# Design review: a minibinder for an actinomycete NUDIX hydrolase

The target is a NUDIX hydrolase from Actinomycetes, possibly a single domain of the full protein.

Target sequence: MTTTDDYATYIASLPRVLAGAAALFRDERGRVLLVEPNYREGWALPGGTIESDRGESPRTAARRESAEEIGLDLPLGRLLAVDWSLGPGRPPLAAYLYDGGVLDAAQLASIRLQEEELLSWKLVEPAELPRYLLGSLGLRAQEACRVLESGEGTVELENGRRPQTT

Starting binder, 88 residues: GSRLRYFEFLDKFLELFIEFLKNGDERSLEDLRKFLDEHAGDEDTKKKYMRMVKRFIKYFKKKGIDPEKDPDKFVKLFERFFFKSLIN

The site on the target includes a largely nonpolar strand surface (L18, T49, L93) and an acidic cluster (E65, E68, E69, E117). Around them lie loops bearing R16, N38 to E41, and P88 to P91. The binder engages this site through helices 1, 3 and 4 and both ends of its chain.

All structures and binding outcomes here are computed predictions, not measurements. Each round makes substitutions in the working design, meaning the best binder so far, and is compared with it.

## 1. T45R, K48E and L86E

T45R and K48E in helix 3, with L86E in helix 4, leave the prediction about level and are not kept. Binder T45 rests against target G89, whereas R45 hydrogen-bonds to the backbone of target P88. Binder E48 gives up a marginal contact with that proline. Binder L86 sits against target L18 and R90, which glutamate only grazes. New contacts, including binder Y59 against target E116, may offset the lost packing.

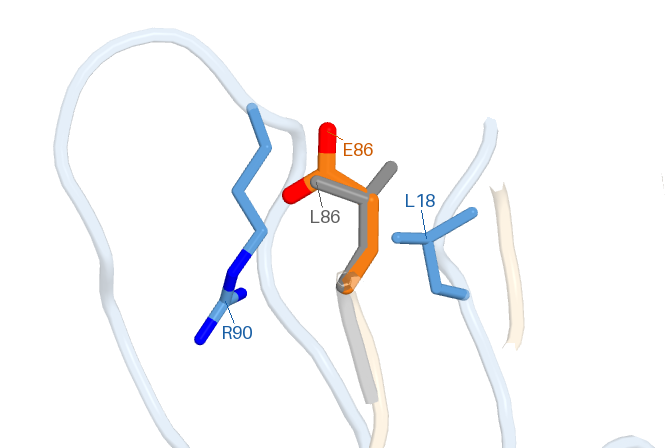
Binder L86E beside target L18 and R90, with the old side chain gray, the new one orange and target residues blue. Throughout, dashed lines are the polar contacts of just the one model drawn; the description keeps to bonds found in a majority of the models.

## 2. R55K and S85N

The pairing of R55K in helix 3 and S85N in helix 4 underperforms in silico and is dropped. Both original residues lie against target Y39 and R40, and binder R55 also forms a salt bridge with target E41. The variant cannot be placed reliably on the target, so its contacts are unknown. Since charge is preserved, a poorer fit of side-chain shape is plausible, but neither substitution can be singled out.

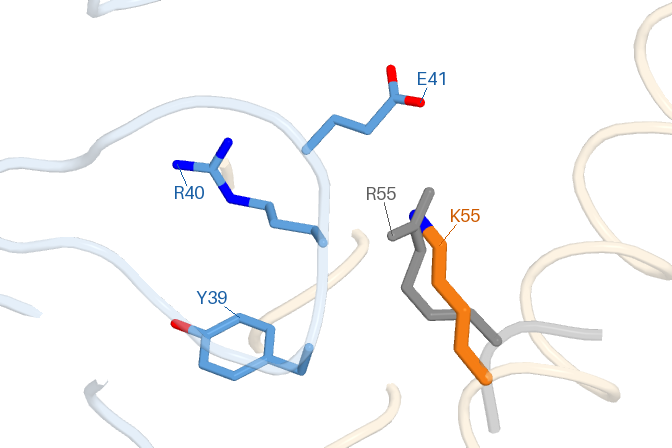
Binder R55K with target Y39, R40 and E41.

## 3. F7D, S85N and I87M

With F7D in helix 1, S85N in helix 4 and I87M in the tail, the binder ranks lower, and the starting design stays. Binder F7 originally covers target R16, V17, L18 and P91, while binder I87 lies on the strand surface. Again there is no dependable bound structure to interpret. S85N is common to this round and the previous one, which makes it a suspect without isolating it.

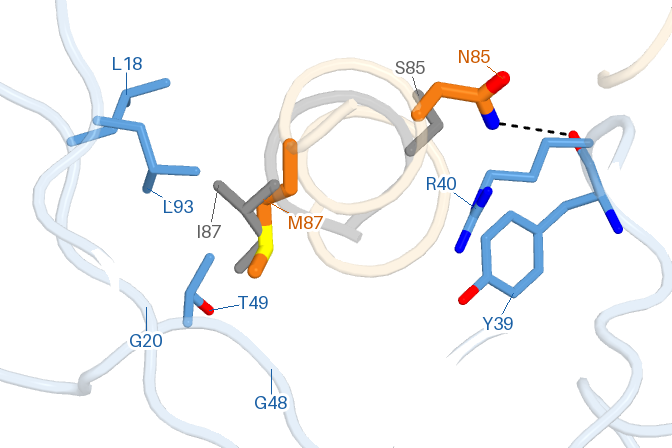
Binder I87M and S85N with target L18, G20, Y39, R40, G48, T49 and L93.

## 4. S2L and I87M

S2L and I87M, in the loops at opposite ends of the chain, are predicted to boost binding, and both enter the working design. Binder S2 has no lasting contact, but leucine reaches target G89. Binder M87 retains the isoleucine's packing with target L18, T49 and L93, though not G48, and the backbone of binder N88 gains a hydrogen bond to target R140. The benefit could come from the added nonpolar contact, from flexible methionine letting the tail settle differently, or from both.

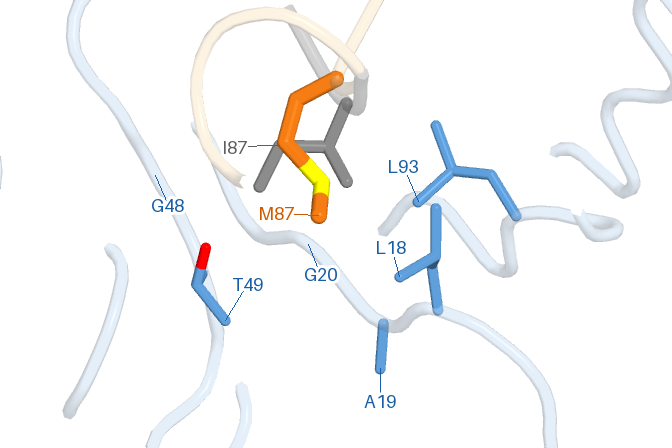
Binder I87M with target L18, A19, G20, G48, T49 and L93.

## 5. D44E and L86F

D44E in helix 3 and L86F in helix 4 make little difference in silico, so neither is adopted. Binder position 44 has no persistent target partner with either acid. Binder F86 meets target L18 and R90 as leucine does, but lacks its backbone hydrogen bond to R90, while the backbone of binder N88 gains one to target S85. In this sequence context, the larger ring appears to be accommodated.

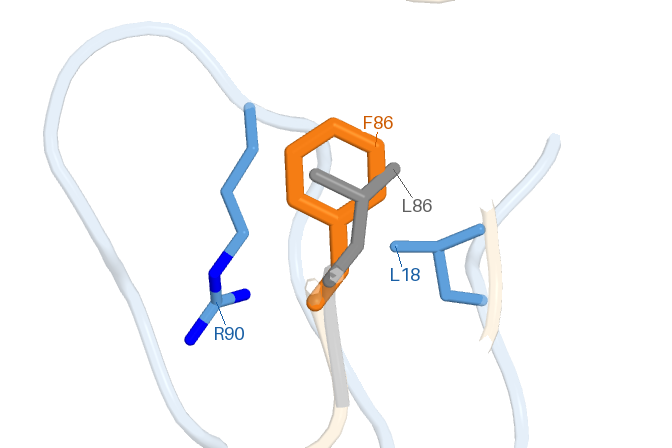
Binder L86F beside target L18 and R90.

## 6. Y6F, F7D and R27E

Y6F and F7D in helix 1, together with R27E in helix 2, come out ahead in the prediction and are all carried forward. Binder F6 stays against target R90 and P91 but leaves P92. Binder D7 exchanges broad aromatic packing for a salt bridge with target R16, which binder D11 stops making. Binder position 27 makes no regular contact before or after.

An acid close to the arginine is a plausible source of the gain, although the substitutions are not separated. Both F7D and I87M have now appeared in improved designs, adding to the suspicion of S85N in round 3.

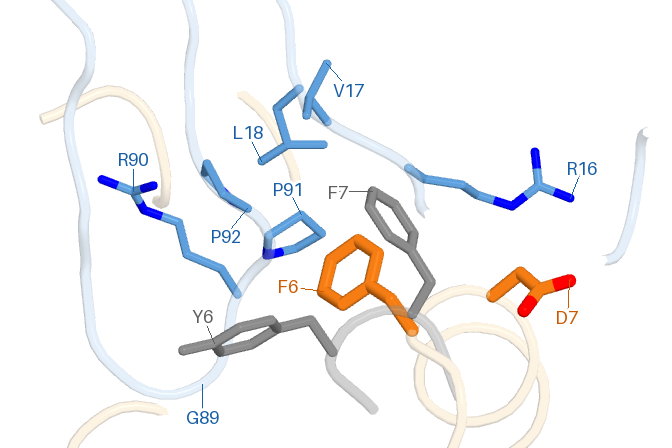
Binder Y6F and F7D with target R16, V17, L18, G89, R90, P91 and P92.

## 7. R55E, F56L and K84Q

A variant with R55E and F56L in helix 3 and K84Q in helix 4 roughly ties with the working design and is set aside. Binder Q84 keeps the lysine's contacts with target Y39 and the G47 backbone, but loses its salt bridges to target E65, E69 and E117. Binder E55 leaves target Y39 and hydrogen-bonds to the backbone of target E41, bringing like charges together. Binder residue 56 only brushes target Y39 in either form. The contacts do not explain why losing so much charge pairing costs so little.

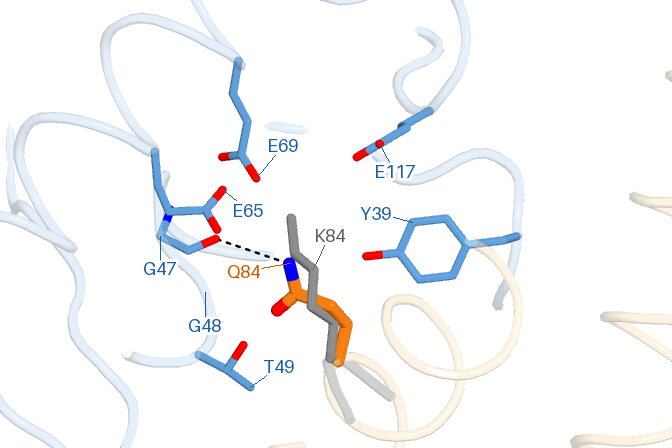
Binder K84Q with target Y39, G47, G48, T49, E65, E69 and E117.

## 8. R5K, F6W and K48Q

After R5K in the N-terminal loop, F6W in helix 1 and K48Q in helix 3, predicted binding is essentially unchanged, and the working design stands. The larger binder W6 adds target R16 and L18 to the phenylalanine's contacts. Binder K5 loses a hydrogen bond to the target A12 backbone but also escapes the like charge of target R16. Binder Q48 still bonds to the target P88 backbone, without the lysine's packing. These gains and losses may cancel.

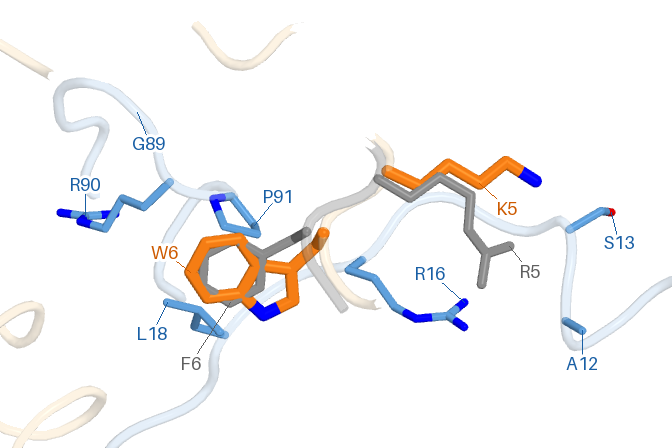
Binder F6W and R5K with target A12, S13, R16, L18, G89, R90 and P91.

## 9. L2V, K48R and L86M

L2V near the N-terminus, K48R in helix 3 and L86M in helix 4 are predicted to diminish binding and are discarded. The shorter binder V2 no longer reaches target G89, binder R48 keeps only the hydrogen bond to target P88, and binder M86 loses target L18. Binder T45 and Y49 also cease packing against target G89. Each substitution is conservative, but together they seem to loosen the fit more than a new salt bridge from binder R51 to target E41 can repay.

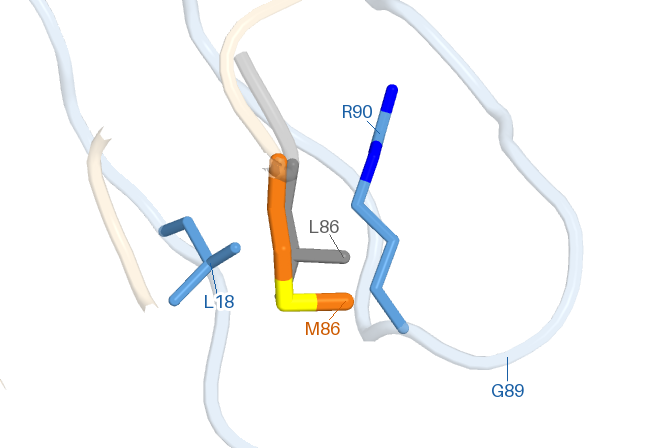
Binder L86M with target L18, G89 and R90.

## 10. F6M, K48L and F81Y

F6M, K48L and F81Y, in helices 1, 3 and 4, rank about even with the working design and are not retained. Binder M6 keeps target R90 and P91 and picks up G89 as binder L2 lets go of it. Binder L48 cannot supply the lysine's side-chain hydrogen bond to target P88. Binder Y81 meets target Y39 and E117 just as phenylalanine does. Fresh contacts from binder R5 to target S13, L14 and P15 may balance the losses.

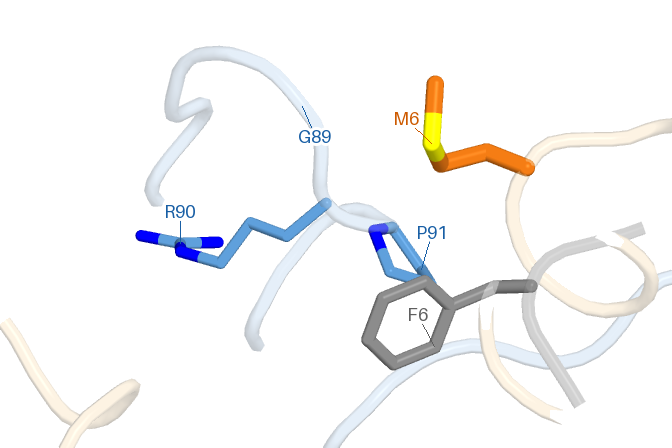
Binder F6M with target G89, R90 and P91, the old binder overlaid on the new pose.

## 11. Y59N

The single helix 3 substitution Y59N has no clear effect on the prediction and is not kept. Binder Y59 lies against target N38 and hydrogen-bonds to the backbone of target E116. The smaller asparagine bonds to target N38 instead, while binder K63 takes over the bond to target E116. This looks like an even exchange of polar contacts.

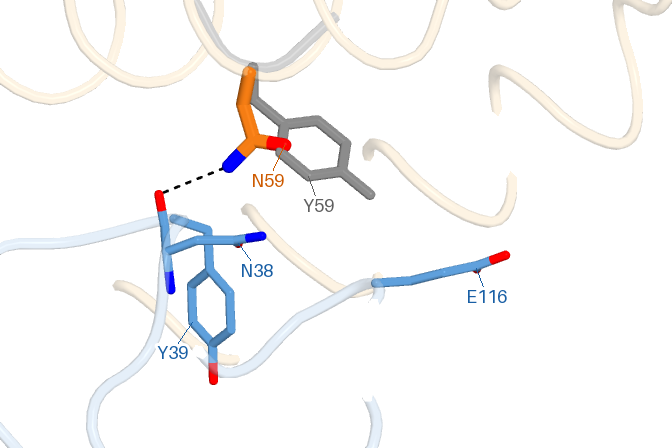
Binder Y59N with target N38, Y39 and E116.

## 12. R51K and L86F

R51K in helix 3 and L86F in helix 4 come out far behind in the prediction and are rejected. Binder K51 turns a glancing contact with target E41 into a salt bridge. Binder F86, however, loses target L18 and the backbone hydrogen bond to target R90. Binder L2, T45 and K48 also lose contacts at target P88 and G89, suggesting that the ring now disturbs how the binder sits against that loop.

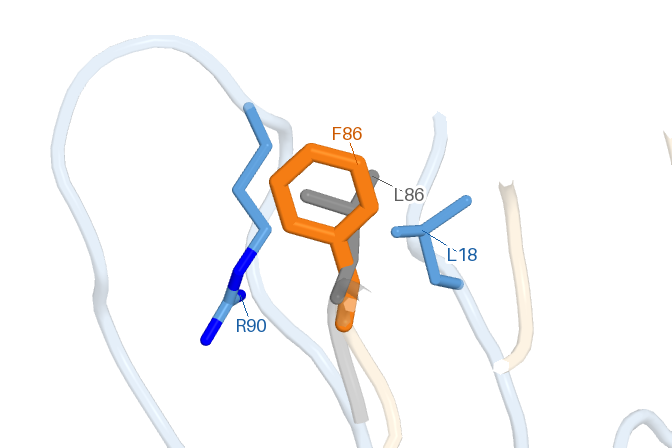
Binder L86F with target L18 and R90.

## 13. Y59E

Y59E alone, in helix 3, outperforms the working design in silico and is adopted. Binder E59 both packs against target N38, as tyrosine does, and hydrogen-bonds to it, as asparagine does. Binder K63 bonds to the target E116 backbone and lies against that residue, and binder S85 bonds to the target Y39 backbone.

Those backbone bonds also appear with Y59N, so they are unlikely to explain the gain alone. Glutamate may have the reach to combine packing with hydrogen bonding, and its charge might help position binder K63 one helical turn away.

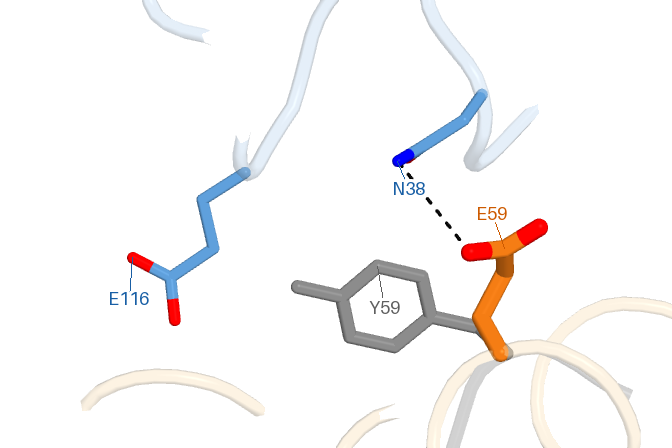
Binder Y59E with target N38 and E116.

## 14. R55N, L86F and N88Q

Combining R55N in helix 3, L86F in helix 4 and N88Q at the C-terminus gives a binder that ranks far lower and is dropped. The short binder N55 gives up the arginine's packing along target Y39 to E41. Binder Q88 trades hydrogen bonds with target R40, S85, R90 and R140 for contacts with target A44, L45 and L137. Binder F86 again loses target L18, as does binder F83. Any of the substitutions could contribute.

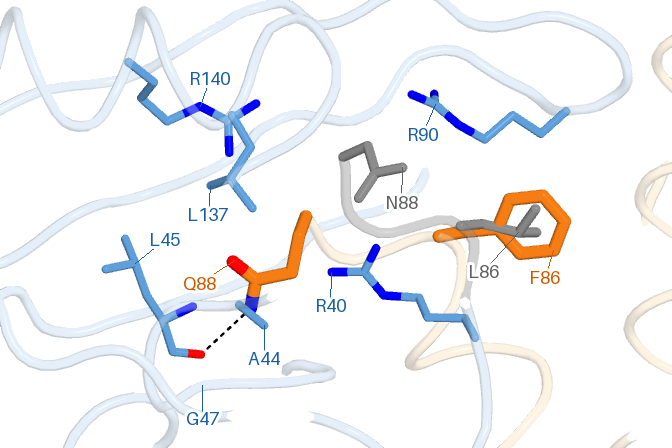
Binder N88Q and L86F with target R40, A44, L45, G47, R90, L137 and R140.

## 15. L86F

On its own, L86F in helix 4 underperforms by a wide margin in silico, so leucine stays. Binder F86 still touches target R90 but loses the backbone hydrogen bond to it. Binder F86 and F83 both part from target L18, binder L2 leaves target G89, and binder K48 loses its bond to target P88.

Here the loss belongs to L86F, which probably also contributes in rounds 12 and 14. Yet the ring is tolerated alongside D44E in round 5, where it still reaches target L18. The substitutions adopted in round 6 may favor a seating with less room for it.

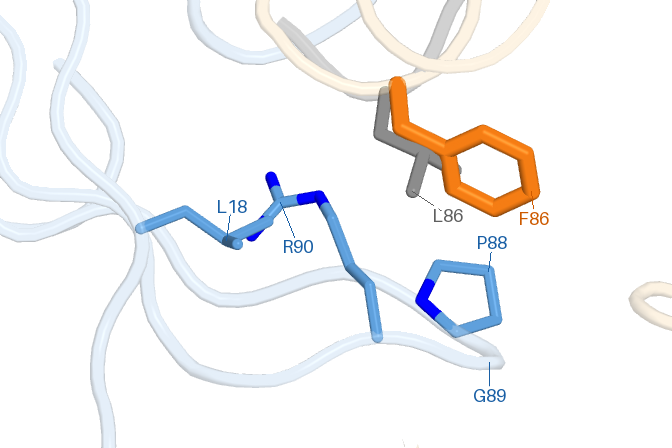
Binder L86F with target L18, P88, G89 and R90.

## The resulting design and the target's preferences

The best design is the one from round 13, carrying S2L, Y6F, F7D, R27E, Y59E and I87M. It ranks far higher than the start, and its interface is predicted with confidence.

Final sequence: GLRLRFDEFLDKFLELFIEFLKNGDEESLEDLRKFLDEHAGDEDTKKKYMRMVKRFIKEFKKKGIDPEKDPDKFVKLFERFFFKSLMN

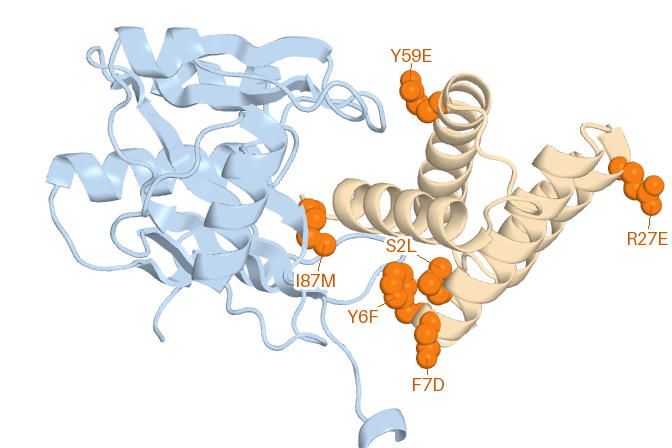
The whole final complex, with the target pale blue, the binder pale orange and side chains that differ from the start as orange spheres.

The predictions favor close nonpolar packing over target L18 and the P88 to P91 loop. On the binder, this means leucine at 86, supported by L2, F83, M87 and a large hydrophobic residue at 6. At the polar edges, they favor binder E59 against target N38 and, on less direct evidence, binder D7 against target R16. Binder R55, S85 and N88 hold the target's Y39 to E41 stretch. Binder R80 and K84 complement the acidic cluster, although the charges at binder positions 55 and 84 appear dispensable in one combination.

The predictions most clearly disfavor phenylalanine at binder position 86 in the final sequence context. They also argue against combinations containing S85N, and against changes that loosen the hold on target L18 and G89 together, even when they add a salt bridge elsewhere.